Scientist: What surface of the target does the binder cover?

Colleague: The target is diphthamide biosynthesis protein 3, and the binder, a nanobody, lies across its N-terminal stretch and the neighboring strands and cysteine-bearing loops. All structures and effects on binding here are computed predictions, not measurements.

Scientist: Here are the sequences, each numbered sequentially rather than by an antibody scheme.

Target: MTVYDEVEIEDMEWNVELNAFTWSCPCGDIFRLTVAEMRAGEEIATCPSCTLILRVIYDDGDIPEEVEAGGGVPPTPPAVGVVA

Starting binder: QVQLVESGGGLVQAGGSLRLSCAVSGRTDSTYTMGWFRQAPGKEREFVATIIVRVDFPLYADSVKGRFTISRDTAKNMVFLQMNSLKIEDTALYYCAVNTRLEHHSAHNEEYYDYWGQGTQVTVSS

A model of the two together, with the target as the first chain:
Amino acid sequence: MTVYDEVEIEDMEWNVELNAFTWSCPCGDIFRLTVAEMRAGEEIATCPSCTLILRVIYDDGDIPEEVEAGGGVPPTPPAVGVVA
Amino acid sequence: QVQLVESGGGLVQAGGSLRLSCAVSGRTDSTYTMGWFRQAPGKEREFVATIIVRVDFPLYADSVKGRFTISRDTAKNMVFLQMNSLKIEDTALYYCAVNTRLEHHSAHNEEYYDYWGQGTQVTVSS
Repeated sequence: MTVYDEVEIEDMEWNVELNAFTWSCPCGDIFRLTVAEMRAGEEIATCPSCTLILRVIYDDGDIPEEVEAGGGVPPTPPAVGVVA
Repeated sequence: QVQLVESGGGLVQAGGSLRLSCAVSGRTDSTYTMGWFRQAPGKEREFVATIIVRVDFPLYADSVKGRFTISRDTAKNMVFLQMNSLKIEDTALYYCAVNTRLEHHSAHNEEYYDYWGQGTQVTVSS
């Protein structure tokens, strides 16, 4: 696998439908790093259409948290949806 | 200025192979992508393959993946396109092109390529 670039997560775009941070790939698709992957310790965003990868710089505080709600209150979206 | 000269085109039977060459001269120290496009009669020019120079990474159009291989000879400042398992629909005028202006995330888009060769004809017969 070839590292295309290294980016700070604060420069990446949040995609609520993918539950992932995204970055444009030169192949015409997008790199994505899901919250689940970040929680598993993954530091690369992958492209579904090619083998390029993106190294993503972030720390544990940048990982969106699921809000635990008491009773029947629905979860709210992660507070870090627009990551710096 | 960058100058591009293609060669290696010709007539070949379906299933055959052909290797295109592109000699690149001039200022190449700011080249971001180098690649190949093609235009069949009555059709728009389409992306074939490119190399992202910084990471030496090839990209291919879906229609040529597994059959075509793009490569470079940095010492000779040349770009090649090895075309295997040729099909009649591969018949086209093949252009070498380079992008020297800006690094872009969409390397298949011809509007980002600022220098073009004159083209070399590839004709695939049944």

The start is our running best. How does the first trial fare, with binder arginine 54 to leucine and alanine 107 to valine?

Colleague: It is computed to be strongly unfavorable. Arg54 in CDR2 hydrogen-bonds to the target's Tyr4 backbone, while Ala107 in CDR3 rests on the target's Pro26 and shares a backbone hydrogen bond with it. Leucine has no side-chain donor, and valine is bulkier than alanine. Either could matter, but the variant has no reliable pose from which to read new contacts.

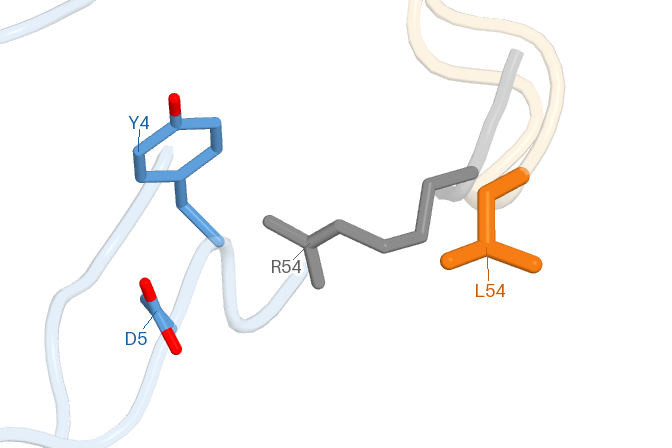
Arginine 54 to leucine, overlaid on the earlier pose near target Tyr4 and Asp5, with the old side chain gray, the new one orange and target residues blue. These views use one predicted model apiece and draw its polar contacts as dashes; the description keeps to bonds found in a majority of the models.

Scientist: What about valine 55 to aspartate, with alanine 107 to valine?

Colleague: That too is computed to be very unfavorable, with no dependable placement. Val55 in CDR2 lies against the target's Thr2 and Tyr4. Aspartate brings a charge that may be costly to shield from water there, though the edit at 107 could also be responsible.

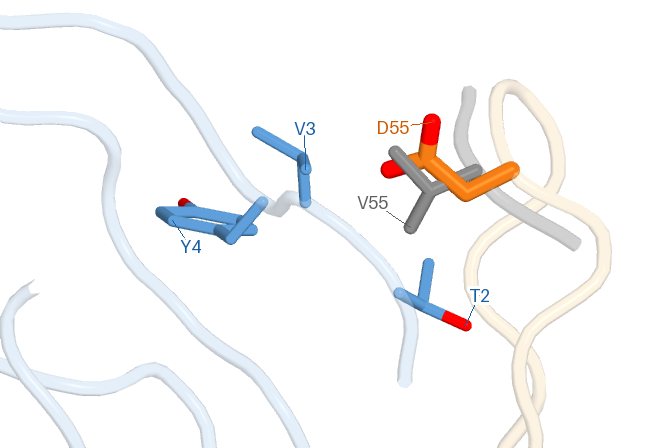
Valine 55 to aspartate, overlaid near target Thr2, Val3 and Tyr4.

Scientist: And valine 55 to threonine, with serine 106 to glutamate?

Colleague: The pair is computed to be unfavorable by a wide margin, and its pose is uncertain. Threonine keeps valine's shape but replaces a methyl with a hydroxyl. Ser106 in CDR3 only grazes the target's Cys25, Pro26 and Gly28, and a long, charged glutamate might not fit beside them.

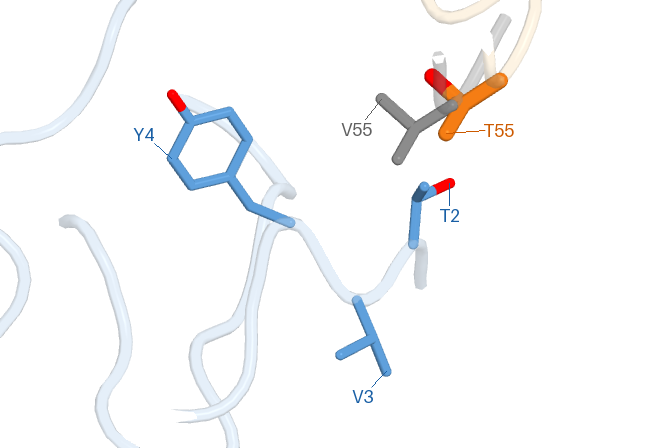
Valine 55 to threonine, overlaid near target Thr2, Val3 and Tyr4.

Scientist: How about leucine 59 to alanine and serine 106 to threonine?

Colleague: Together they are computed to be highly unfavorable. Leu59 in CDR2 leans on the target's Cys27, which alanine may be too short to reach, and threonine adds a branch near the target's Pro26. Without a trustworthy pose, both explanations remain guesses.

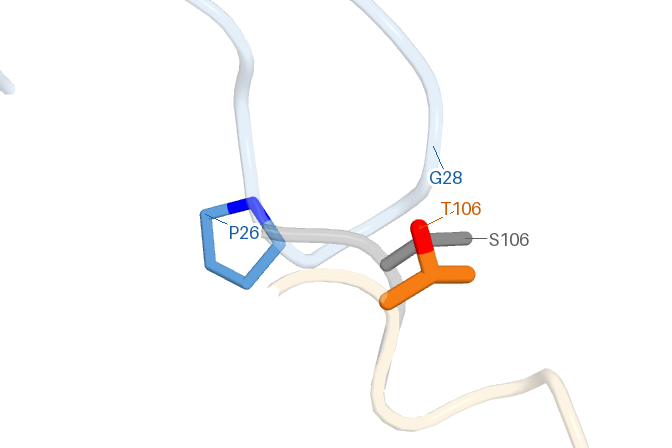
Serine 106 to threonine, overlaid near target Pro26 and Gly28.

Scientist: What comes of phenylalanine 57 to tyrosine, with alanine 107 to valine?

Colleague: The result is computed to be strongly unfavorable, with no settled arrangement. Phe57 in CDR2 fits against the target's Thr2, Thr51 and Leu52. Tyrosine keeps the ring but adds a hydroxyl that needs water or a partner. Valine at 107 recurs in these losses, which makes it suspect, but it never appears alone.

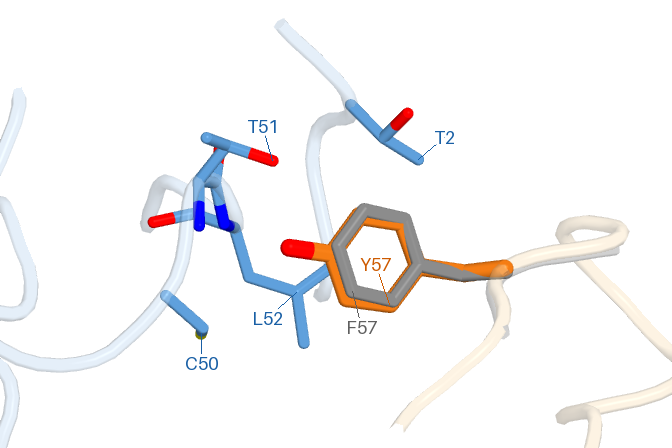
Phenylalanine 57 to tyrosine, overlaid near target Thr2, Cys50, Thr51 and Leu52.

Scientist: Take phenylalanine 57 to arginine and alanine 107 to serine.

Colleague: This trial is computed to be heavily unfavorable, and the binder cannot be placed reliably. Arginine trades a nonpolar ring for a flexible, charged chain, and serine puts a hydroxyl by the target's Pro26. Both plausibly weaken hydrophobic packing.

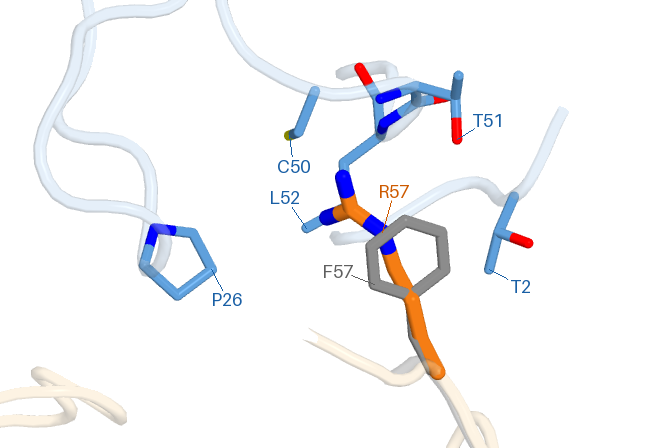
Phenylalanine 57 to arginine, overlaid near target Thr2, Pro26, Cys50, Thr51 and Leu52.

Scientist: And arginine 54 to isoleucine, with alanine 107 to serine?

Colleague: Those edits are computed to be very unfavorable. Like leucine, isoleucine cannot offer a side-chain hydrogen bond to the target's Tyr4 backbone. However, both replacements come with an edit at 107 and neither yields a clear pose, so arginine is not shown to be essential.

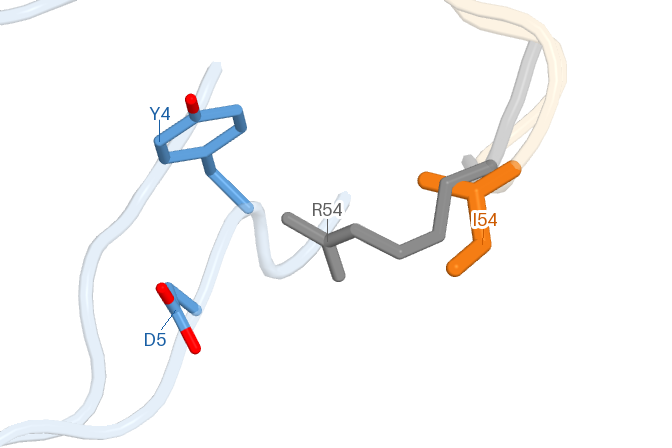
Arginine 54 to isoleucine, overlaid near target Tyr4 and Asp5.

Scientist: What happens with glutamate 103 to aspartate and alanine 107 to glutamate?

Colleague: The combination is computed to be sharply unfavorable, leaving the pose unresolved. Glu103 in CDR3 only brushes the target's Tyr4, and aspartate keeps its charge. The edit at 107 is more drastic. Valine, serine and glutamate are all larger than alanine, so limited room beside the target's Pro26 is one possible reading.

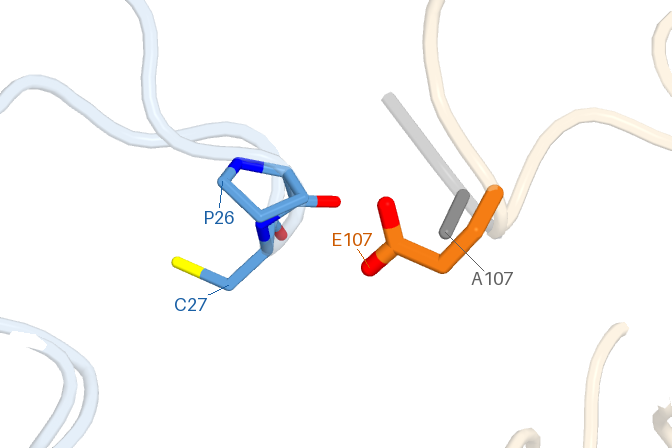
Alanine 107 to glutamate, overlaid near target Pro26 and Cys27.

Scientist: How do isoleucine 52 to tyrosine and histidine 104 to isoleucine fare?

Colleague: They are computed to be far less favorable than the running best, with no credible pose. Ile52 in CDR2 sits against the target's Pro26, where a tyrosine ring may be awkward. His104 in CDR3 has only glancing contact with the target's Tyr4 and Pro26, and isoleucine removes its capacity for side-chain hydrogen bonds.

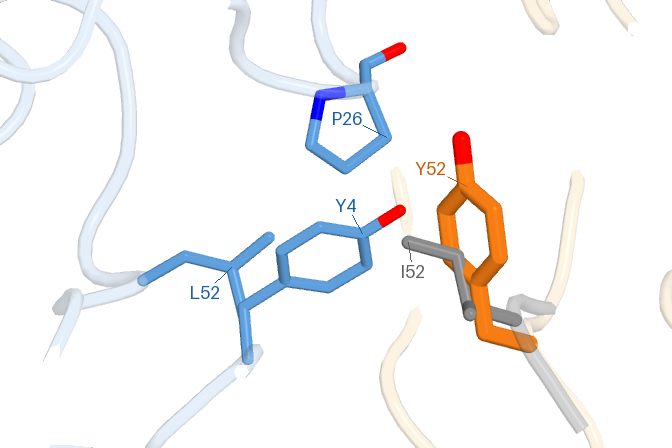
Isoleucine 52 to tyrosine, overlaid near target Tyr4, Pro26 and Leu52.

Scientist: What about phenylalanine 57 to glycine, with serine 106 to arginine?

Colleague: That is computed to be strongly unfavorable, and no firm placement emerges. Glycine removes the ring lying on the target's Thr2, Thr51 and Leu52 and may loosen CDR2. Arginine demands far more space than serine near the target's Pro26.

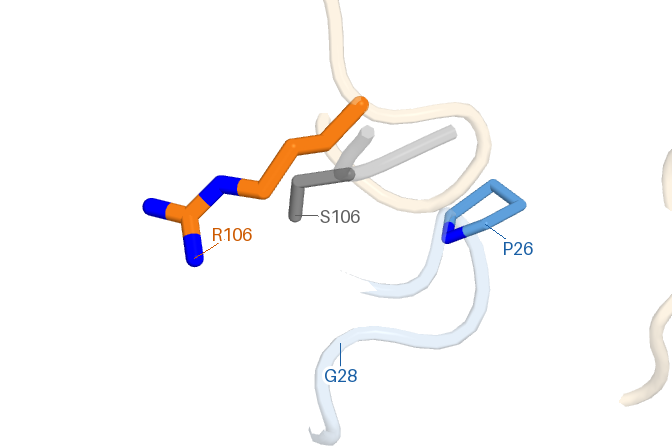
Serine 106 to arginine, overlaid near target Pro26 and Gly28.

Scientist: Suppose we take isoleucine 52 to valine and valine 55 to leucine.

Colleague: The exchange is computed to be highly unfavorable, with an unreliable pose. One side chain loses a carbon beside the target's Pro26, and the other gains one beside the target's Thr2 and Tyr4. Both stay hydrophobic, which suggests that shape matters in at least one position.

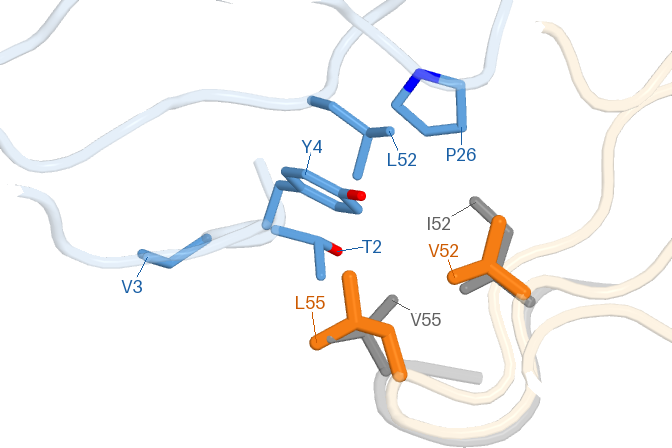
Valine 55 to leucine and isoleucine 52 to valine, near target Thr2, Val3, Tyr4, Pro26 and Leu52.

Scientist: And arginine 54 to tyrosine, with leucine 59 to proline?

Colleague: This pairing is computed to be very unfavorable, and its contacts cannot be established. Tyrosine may not reproduce arginine's bond to the target's Tyr4 backbone. Proline could sacrifice leucine's contact with the target's Cys27, and it also constrains the binder's backbone. The start remains the running best.

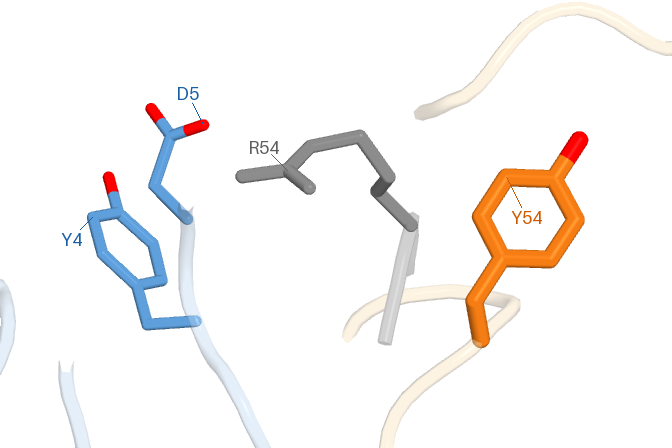
Arginine 54 to tyrosine, overlaid near target Tyr4 and Asp5.

Scientist: What comes of glutamate 103 to lysine and histidine 104 to asparagine?

Colleague: They are computed to be strongly favorable, and both carry forward into a new running best. Where His104 makes only fleeting contact, Asn104 nestles against the target's Trp23 and hydrogen-bonds to both the backbone and side chain of its Ser24. A compact amide can donate and accept hydrogen bonds, which suits an exposed strand. Lys103 just skims the target's Tyr4 and Trp23, though a positive charge may suit this acidic protein.

Elsewhere, the binder's Tyr32 in CDR1 gains packing on the target's Tyr4 and Asp5 and a hydrogen bond to Asp5, while the binder's His105 stops packing on the target's Ser24. The contacts point toward asparagine, but neither edit is isolated.

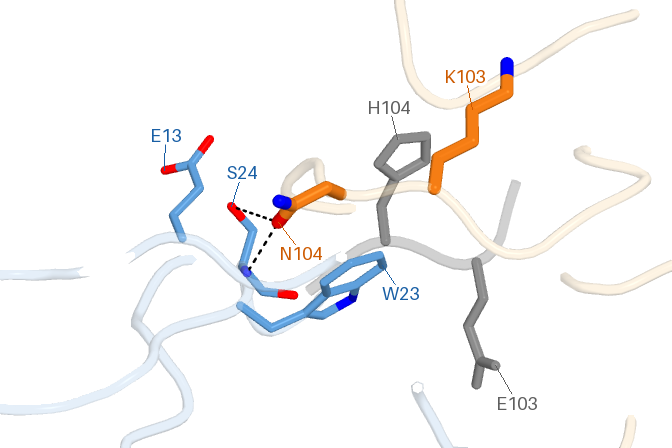
Histidine 104 to asparagine and glutamate 103 to lysine, with the old binder overlaid on the new pose near target Glu13, Trp23 and Ser24.

Scientist: From that running best, how do asparagine 104 to histidine and histidine 108 to tyrosine fare?

Colleague: The trial is computed to be heavily unfavorable, with no convincing pose. Restoring histidine removes the amide that bonds to the target's Ser24, so the loss fits a role for asparagine. Still, His108 in CDR3 lightly contacts the target's Pro26 and Cys27, and a larger ring there could also interfere.

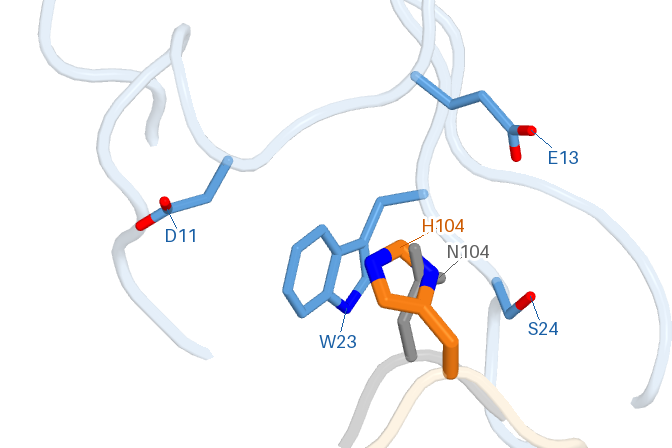
Asparagine 104 to histidine, near target Asp11, Glu13, Trp23 and Ser24.

Scientist: What about tyrosine 32 to glycine and leucine 102 to methionine?

Colleague: These are computed to be strongly unfavorable, leaving the placement in doubt. Glycine gives up both the ring and the hydroxyl that Tyr32 presents to the target's Tyr4 and Asp5. Leu102 in CDR3 lies against those same residues and the target's Trp23, and the more flexible methionine may fill that space less well.

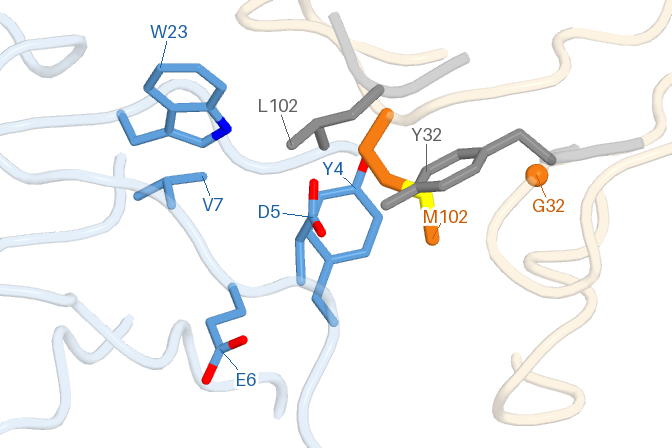
Leucine 102 to methionine and tyrosine 32 to glycine, near target Tyr4, Asp5, Glu6, Val7 and Trp23.

Scientist: And serine 106 to isoleucine, with tyrosine 112 to lysine?

Colleague: That pair is computed to be much less favorable, with no dependable pose. In the running best, Ser106 hydrogen-bonds to the target's Pro26 backbone, and Tyr112 in CDR3 to the target's Tyr4. Isoleucine lacks a hydroxyl, and lysine differs from tyrosine in shape and charge, so both bonds are at risk.

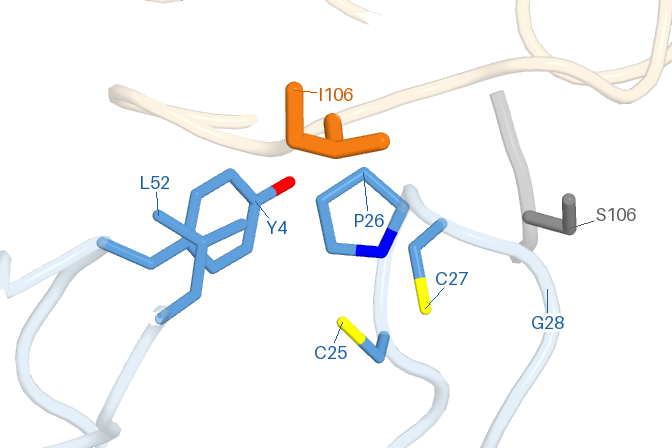
Serine 106 to isoleucine, overlaid near target Tyr4, Cys25, Pro26, Cys27, Gly28 and Leu52.

Scientist: How about isoleucine 52 to valine and lysine 103 to tyrosine?

Colleague: Those edits are computed to be very unfavorable, and the pose is again uncertain. Ile52 now spans the target's Tyr4 and Pro26, and valine may leave a gap. Lys103 makes little contact, but tyrosine removes its charge and adds bulk, so either edit could contribute.

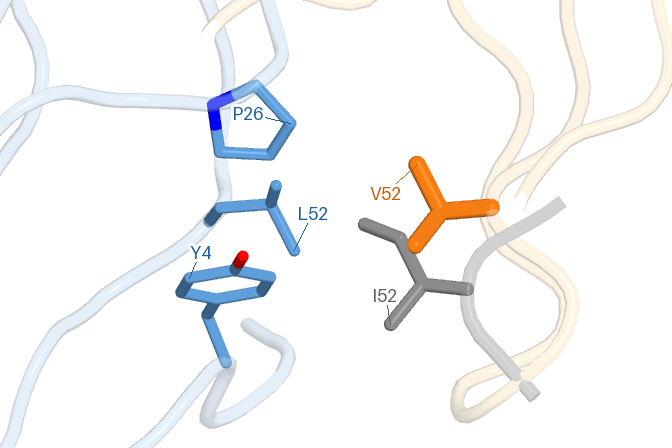
Isoleucine 52 to valine, near target Tyr4, Pro26 and Leu52.

Scientist: What happens with proline 58 to leucine and histidine 105 to tyrosine?

Colleague: The pair is computed to be favorable, and both edits are kept. Position 58 in CDR2 has no consistent target contact before or after, and Tyr105, like histidine, only grazes the target's Ser24, Cys25 and Pro26. The binder's Phe57 gains packing on the target's Cys50 and loses it on Thr2, while the binder's Arg54 loses a hydrogen bond that the previous running best makes to the target's Val3 backbone. Removing proline might let CDR2 settle differently, but the contacts do not clearly explain the gain.

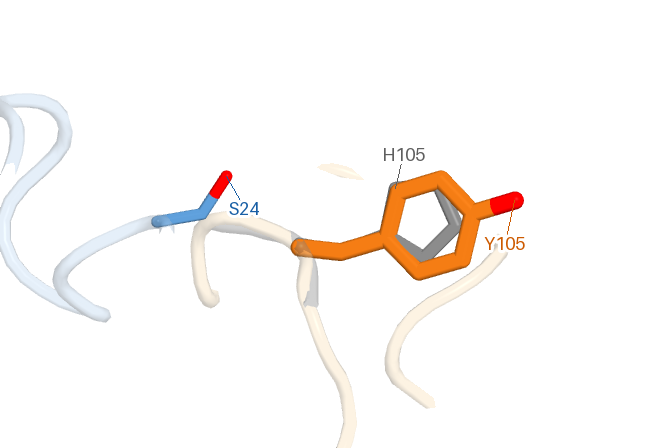
Histidine 105 to tyrosine, near target Ser24.

Scientist: Where does that leave the design?

Colleague: That variant is the overall best, carrying Leu58, Lys103, Asn104 and Tyr105. It is computed to be far more favorable than the start, although confidence in its interface is only moderate.

Final binder: QVQLVESGGGLVQAGGSLRLSCAVSGRTDSTYTMGWFRQAPGKEREFVATIIVRVDFLLYADSVKGRFTISRDTAKNMVFLQMNSLKIEDTALYYCAVNTRLKNYSAHNEEYYDYWGQGTQVTVSS

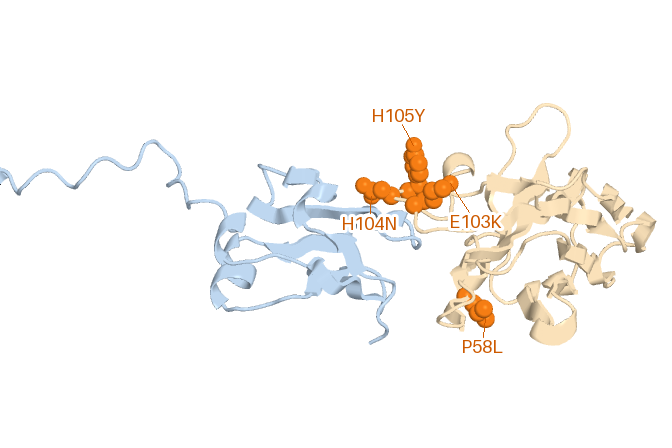
The whole final complex, with the target pale blue, the binder pale orange and side chains that differ from the start as orange spheres.

Scientist: So what does this target want from a binder?

Colleague: The predictions favor close nonpolar packing with well-placed hydrogen bonds. Around the target's Tyr4 and Asp5, that means binder tyrosines at 32 and 112, whose hydroxyls can form those bonds, and a leucine at 102 that also reaches the target's Trp23. The target's Trp23 and Ser24 suit a compact amide, the binder's Asn104.

At the target's Pro26, they favor small residues, the binder's Ser106 and Ala107, both bonding to its backbone. CDR2 supplies the hydrophobic cover: Ile52 on the target's Tyr4 and Pro26, Val55 on its Thr2, Phe57 on its Cys50 and Leu52, and Leu59 on its Pro26 and Cys27.

The predictions argue against enlarging binder positions 106 and 107, stripping the rings from 32 or 57, or changing the shape or polarity of those CDR2 packing residues. Both gains come from editing positions with little or no prior target contact, though such positions appear in losses too. Since every trial pairs two edits, each single-position preference remains an inference.